Side-chain substitutions in a nanobody designed against an Immunity protein 30 domain-containing protein

The target is an Immunity protein 30 domain-containing protein from Bacillales, modelled as this sequence: METLIVSGRFKEVKDIYQTTDFETFKNDLLTLAYDNEHLSNYSVLVYLLFDTEDDKLHDLAFQVLSQPLCHIEGAYASSLYHAQRAVDLTDAADVKRLENLLFLNIVPEKIVSDEQAKSIAEKILVLDPTNEVAKDTLY

The starting binder is a nanobody, numbered sequentially along its chain: QLQLVESGGGLVQAGGSLRLSCTASGSTYSMGWFRQGPGKEREFVAYIDSYDGNTYYADSVKGRFTISRDNAKNTLYLQMNSLKSEDTAVYYCAARDPHYFPEKVWGKGTRVTVSS

Predicted starting complex, target first:
């Protein structure tokens, strides 16, 4: 998979994606991104999203940008787009997708404002009253 | 400035086990282990994310090594089981500071020697 991604052979990566369990694909891609930190690890996800847009691919794009590639200028801002799309595609009912937005409040750029973070944390506590990330945001 | 200090390296027989520790001087983002064998480039070993604690391993260590962290102690661990001579290396801890990028912070390393 590494050779295909770094050489831009994204059609062949799509074949792997379509025939691989998503959690296995996700783990392999994040492992590769932590290892080599290549921008193509994000670019291949954009390619896959043009074919089929779903919340899992947006969440993976958020994770690639906000974790292994977070050193790239604009990575946190770009990860907000993906985190928000994953929330929208799940009708704001998936606590994990909402927690991603709270992470973007604590990053240096404060991509998610304090006011937005309070609103999101309140929504999380309605869905999961024991959520520690939301509690830390509010209290 | 964030500082990382590795410990727990040493001499161990093939098939043996060893546990490495890395203590951070402050809060860290994602953390990982890398290694450099004699005459080789530094290579990825394992990483643990800063969020859900998901773990990622190089193929050469899957099933034998386990990465973990204790956030209360700011300490990263690497449990190494079924050690092979190929695991002989200097092991380095790496992390990012969530409030200061773009650079990784590296420890000084701890030496692991696996004898046959």
């Amino acid at each position: 998979m590494e050779t295909l991604i770094v050489s831009g052979r994204f059609k062949e990566v799509k074949d792997i994606y379509q025939t691989t369990d998503f959690e296995t694909f996700k783990n392999d891609l994040l492992t590769l991104a932590y290892d080599n930190e290549h921008l193509s690890n994000y670019s291949v996800l954009v390619y896959l999203l043009f074919d089929t847009e779903d919340d899992k691919l947006h969440d993976l794009a958020f994770q690639v940008l906000s974790q292994p590639l977070c050193h790239i200028e604009g990575a946190y801002a770009s990860s907000l787009y993906h985190a928000q799309r994953a929330v929208d595609l799940t009708d704001a009912a998936d606590v994990k997708r909402l927690e991603n937005l709270l992470f973007l409040n604590i990053v240096p750029e404060k991509i998610v404002s304090d006011e937005q973070a309070k609103s999101i944390a309140e929504k999380i506590l309605v869905l999961d009253p024991t959520n520690e990330v939301a509690k830390d945001t509010l209290y | 400035q964030l500082q990382l200090v590795e410990s727990g390296g040493g001499l161990v027989q093939a098939g043996g086990s060893l546990r490495l520790s890395c203590t951070a001087s402050g809060s860290t983002y994602s953390m990982g282990w890398f290694r450099q064998g004699p005459g080789k480039e530094r290579e990825f070993v394992a990483y643990i994310d800063s969020y859900d604690g998901n773990t990622y391993y190089a193929d050469s260590v899957k099933g034998r090594f386990t990465i973990s962290r204790d956030n209360a102690k700011n300490t990263l661990y690497l449990q190494m089981n079924s050690l092979k001579s190929e695991d002989t290396a200097v092991y380095y801890c790496a992390a990012r500071d969530p409030h200061y990028f773009p650079e990784k912070v590296w420890g000084k390393g701890t030496r692991v020697t696996v004898s046959s």

All structures and changes in binding described here are computational predictions, and none has been measured in the laboratory.

The first design makes the substitution Y47->E in the binder, replacing a tyrosine that rests against target Y34. With it installed, the nanobody is predicted to be a far poorer binder than its parent, the best design so far, which here is the starting sequence. No reliable binding arrangement emerges. A charged carboxylate is probably a poor replacement for a ring that lies against another aromatic side chain.

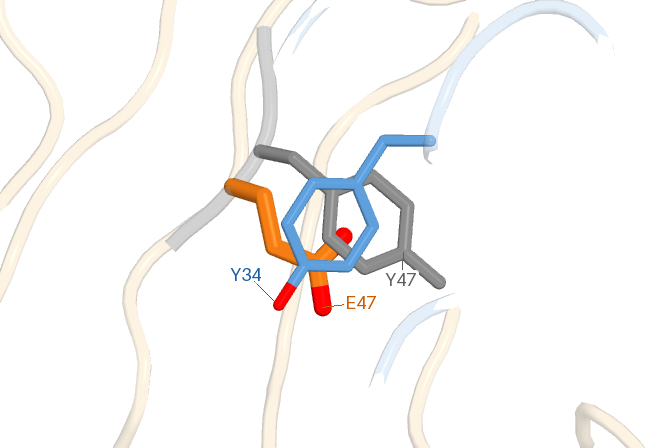
Y47->E beside target Y34, with the old side chain in gray, the new one in orange and the target in blue. Here and below, any dashes link polar atoms that lie close in one sampled model; the discussion ignores those that don't recur across predictions.

R96->K alters a binder arginine that forms a salt bridge with target E37 and both touches and hydrogen-bonds to target H71. Predicted engagement is reduced, and the parent stays. The variant cannot be placed with confidence. Since lysine keeps the charge, the site may also need arginine's flat guanidinium group and its several hydrogen-bond donors.

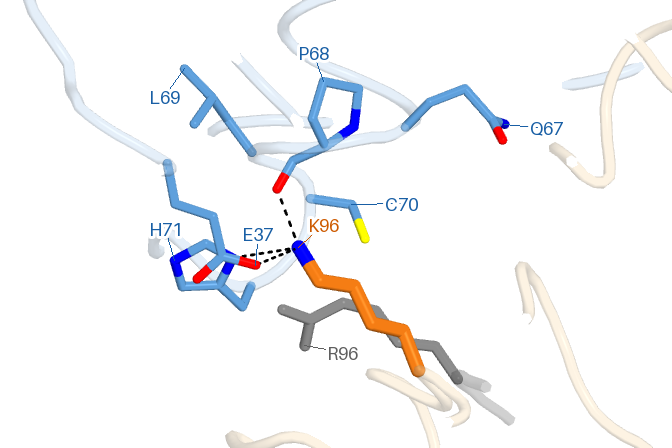
R96->K with target E37, Q67, P68, C70 and H71.

D97->G removes a binder aspartate that has no consistent contact with the target. Introducing it raises the predicted affinity, and this design becomes the parent. The glycine makes no steady contact either, but binder Y100 now meets target H71 and E73, while binder Y29 loses its hydrogen bond to target Q67 and binder F101 leaves target C70. The gain seems indirect, perhaps because glycine lets the loop settle differently.

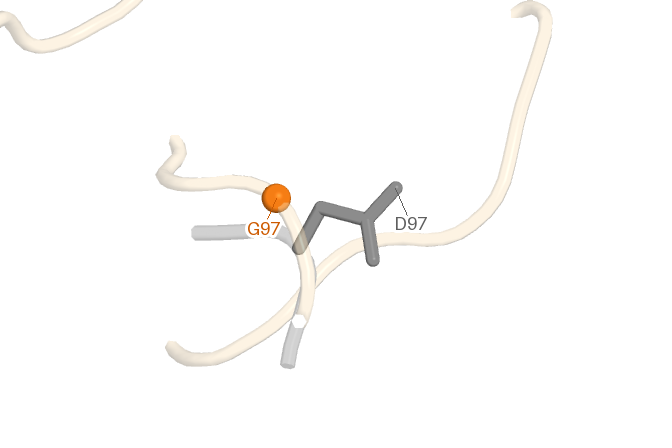
The binder at the site of D97->G.

F101->L replaces a binder phenylalanine that now only grazes target H71. The modelled interaction benefits, and the substitution is carried forward. Leucine has no stable partner, but binder H99 gains contact with target E73, and binder Y100 moves from target H71 and E73 to P108. A smaller side chain may give its neighbours room to rearrange.

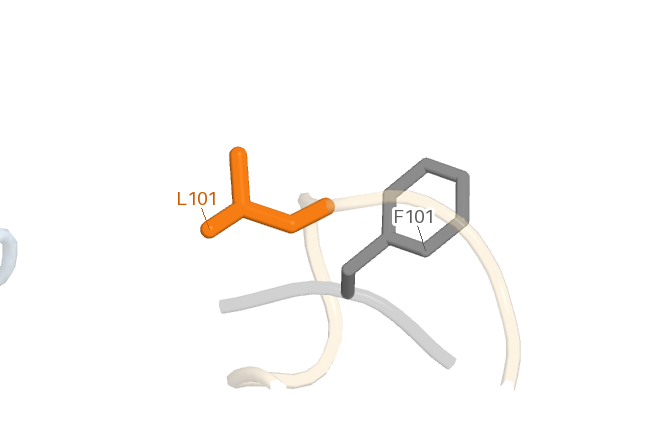
The binder at the site of F101->L.

H99->P changes the binder histidine lying against target H71, E73 and E109. The result is expected to be a much weaker binder and is discarded. Proline touches target P108 instead, and binder F44 loses contact with target Y34. Proline probably cannot stand in for a polar ring beside two glutamates.

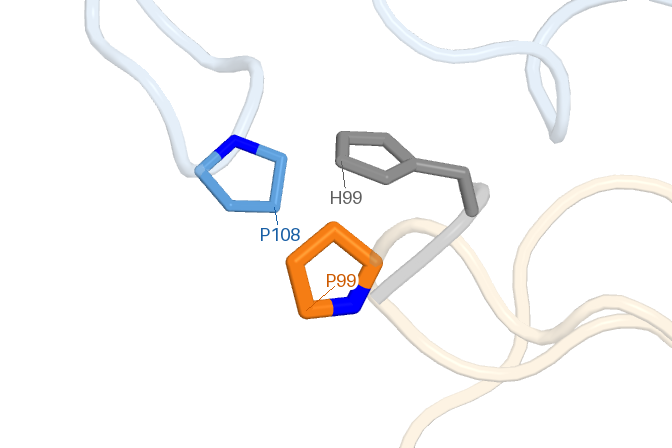
H99->P near target P108, with the old binder laid onto the new pose.

P98->F exchanges a binder proline that sits against target P108. Computed engagement falls, so the proline stays. Phenylalanine keeps that contact and adds a backbone hydrogen bond to target Y76. Elsewhere, binder Y100 shifts from target P108 to E73, binder H99 leaves E73, and binder S30 loses its hydrogen bond to target Q67. These disturbances appear to outweigh the new bond.

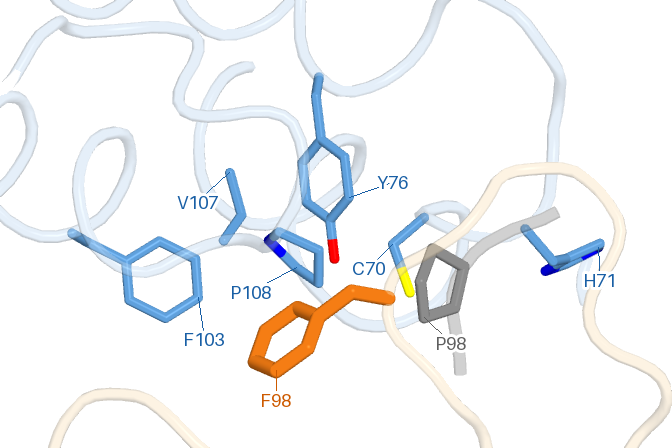
P98->F with target C70, H71, Y76, F103 and P108.

D49->E lengthens a binder aspartate in contact with target Q67. It sharply lowers the predicted affinity and is not kept. The complex is too uncertain for contacts to be read, but with the charge unchanged, the extra length is the likely difficulty.

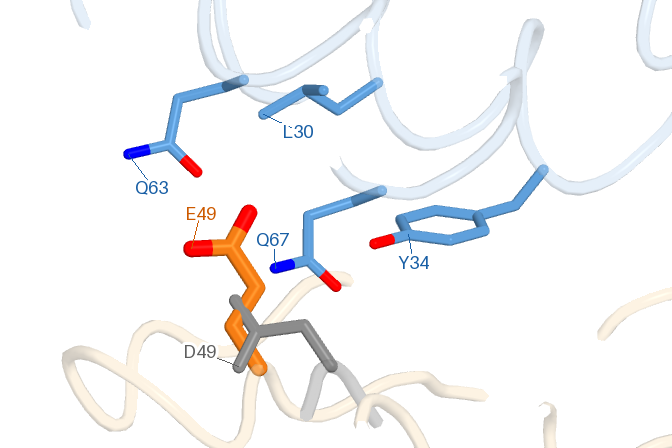
D49->E with target L30, Y34, Q63 and Q67.

T55->N replaces a binder threonine that just brushes target N27. The modelled interaction suffers badly, and the parent is retained. No dependable pose is found, and so slight an original contact does not explain the loss.

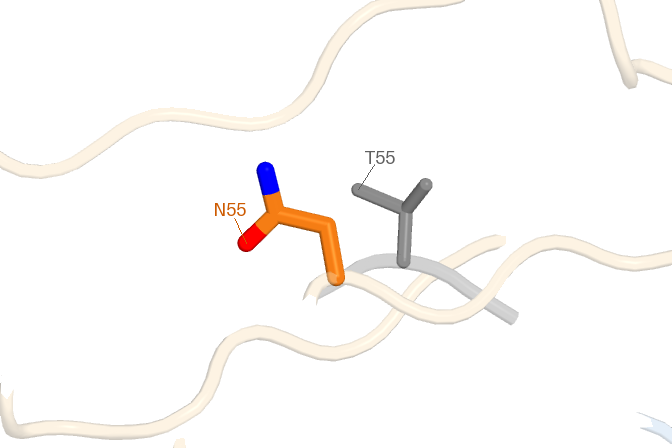
The binder at the site of T55->N.

H99->N returns to the binder histidine that meets target H71, E73 and E109. With asparagine there, the nanobody is predicted to be a far inferior binder, and histidine remains. The variant's placement is unresolved. Taken with the proline result, this suggests that the reach and surface of the imidazole ring matter, and that polarity alone is insufficient.

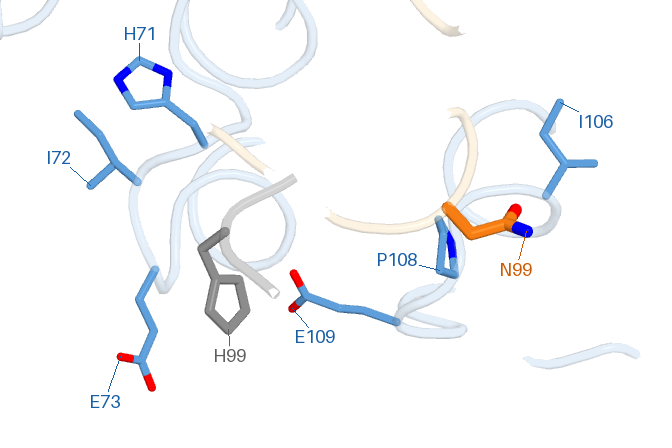
H99->N near target H71, E73, P108 and E109, with the variant laid onto the parent's pose.

K104->Y replaces a binder lysine that forms a salt bridge with target E37. Predicted engagement is greatly reduced, and the lysine is kept. No convincing complex forms in the prediction, plausibly because neutral tyrosine cannot supply the charge that pairs with the glutamate.

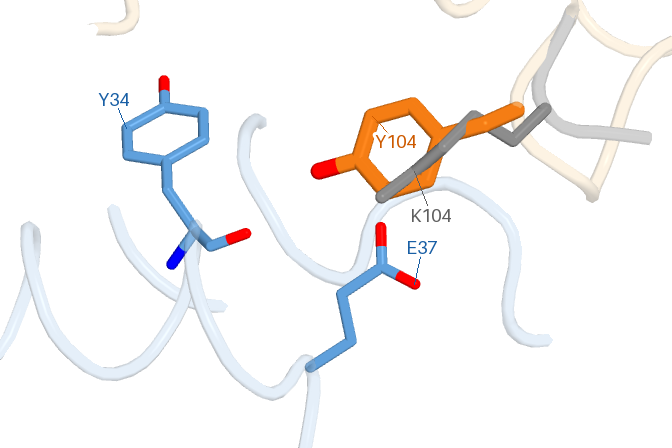
K104->Y near target Y34 and E37, with the variant laid onto the parent's pose.

S30->P changes a binder serine that hydrogen-bonds to target Q67. Introducing it greatly raises the predicted affinity, and it joins D97->G + F101->L in the parent. Proline lies against target Q67, binder D52 gains a salt bridge with target K96, and binder R96 reaches target C70, although binder Y51 loses hydrogen bonds to the backbone of target E99 and N100. Proline's restricted backbone may hold the loop in a shape that suits the whole interface.

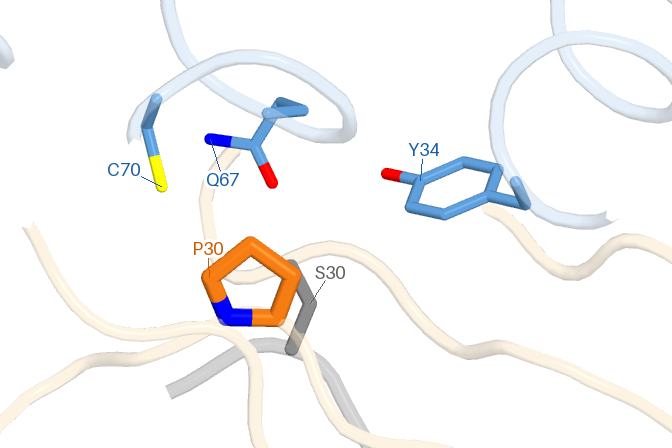
S30->P with target Y34, Q67 and C70.

R96->F replaces the binder arginine that now pairs with target E37 and touches target C70 and H71. The computed interaction suffers severely, and the parent stands. The ring contacts target Y34, E37, P68 and C70, and binder P30 reaches target Y34, but the arginine's salt bridge is gone, as is that between binder D52 and target K96. As neither lysine nor phenylalanine serves, the position seems to need both arginine's charge and its shape.

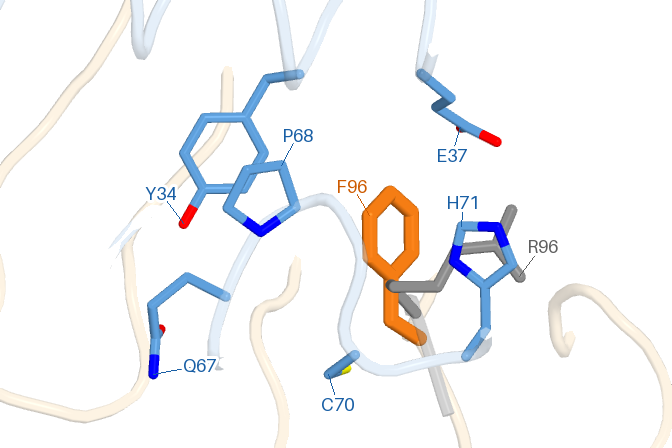
R96->F with target Y34, E37, P68, C70 and H71.

P30->G removes the binder proline resting on target Q67. This design is expected to bind far more weakly and is set aside. It has no well-defined position on the target. Proline outperforms both serine and the very flexible glycine, which fits a benefit from rigidity here.

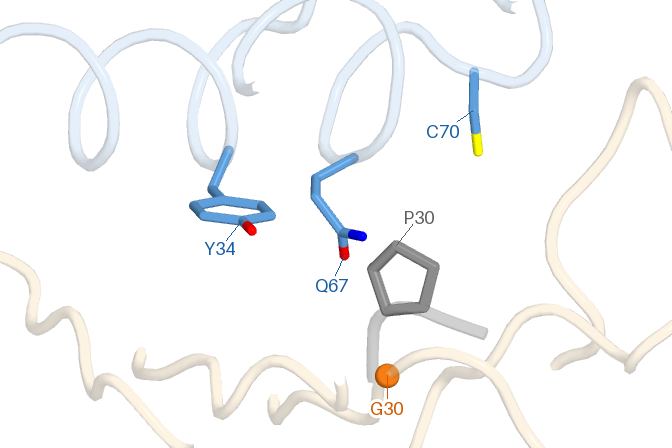
P30->G with target Y34, Q67 and C70.

G97->F puts a large ring where the binder's glycine lightly meets target C70 and H71. Modelled engagement drops steeply, and glycine is retained. Phenylalanine only skims target H71. Binder P98 gains contact with target C70 and Y76, but binder H99 leaves target E73 and binder D52 loses its salt bridge to target K96. With glycine ahead of both aspartate and phenylalanine, the loop probably needs space or backbone freedom at this point.

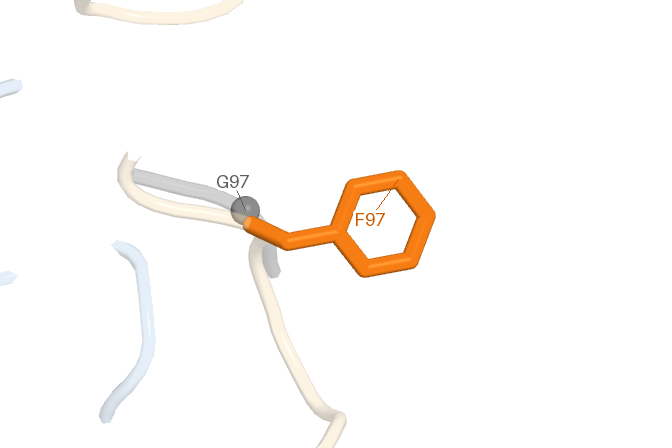
The binder at the site of G97->F.

D49->E is made in the parent that now carries P30, where the binder's aspartate still touches target Q67. It again lowers the predicted affinity greatly and is dropped. Glutamate keeps the contact, and hydrogen bonds appear from binder Y56 to target Q63 and from the backbone of binder F44 to target D35. However, binder Y51 loses its packing against target F62 and N100, binder Y56 leaves target T31, and binder D59 nears the like-charged target D28. The longer side chain may push the binder out of register.

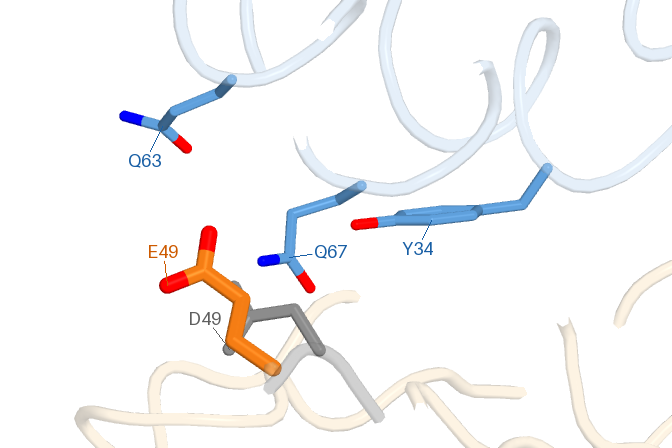
D49->E with target Y34, Q63 and Q67.

S50->T modifies a binder serine that hydrogen-bonds to target Q67 through both backbone and side chain. The predicted interaction is essentially unaffected, and the parent is kept. Threonine makes the same bonds, presumably because it retains the hydroxyl and its added methyl is tolerated.

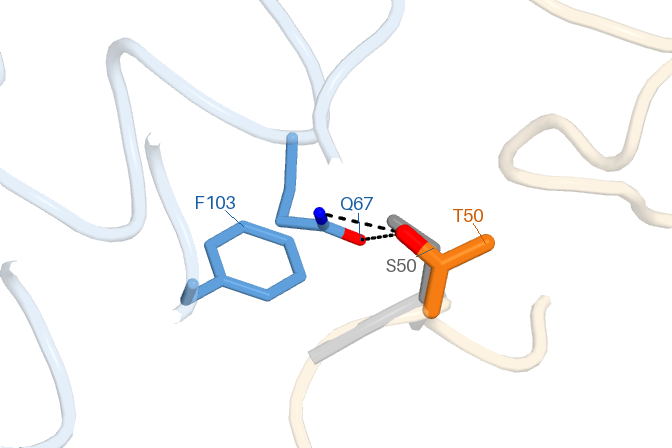
S50->T with target Q67 and F103.

The best design overall is S30->P + D97->G + F101->L, predicted to bind far better than the starting nanobody through a confidently modelled interface. Its sequence is: QLQLVESGGGLVQAGGSLRLSCTASGSTYPMGWFRQGPGKEREFVAYIDSYDGNTYYADSVKGRFTISRDNAKNTLYLQMNSLKSEDTAVYYCAARGPHYLPEKVWGKGTRVTVSS

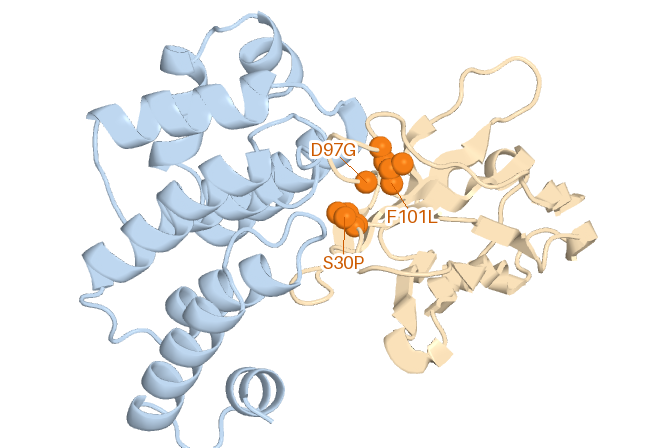
The final complex, with the target in pale blue, the binder in pale orange and the side chains that differ from the start as orange spheres.

Against this target, the predictions favour aromatic side chains at binder F44, Y47 and Y56, covering the helix around target Y34, and at binder Y51, against target F62, Q63, K96, N100 and F103. They favour complementary charges, with binder R96 and K104 facing target E37 and binder D52 facing target K96. Target Q67 is best met by proline at binder position 30, the short aspartate at 49 and a small hydroxyl side chain at 50. Binder P98 suits target P108, and binder H99 suits target E73 and E109.

The predicted gains appear to come from loop shape, with rigidity at binder position 30, glycine at 97 and leucine in place of phenylalanine at 101. The predictions argue against removing the positive charges near target E37, replacing binder Y47, T55, R96 or H99, lengthening binder D49, or placing bulky rings at binder positions 97 and 98, even where new contacts result.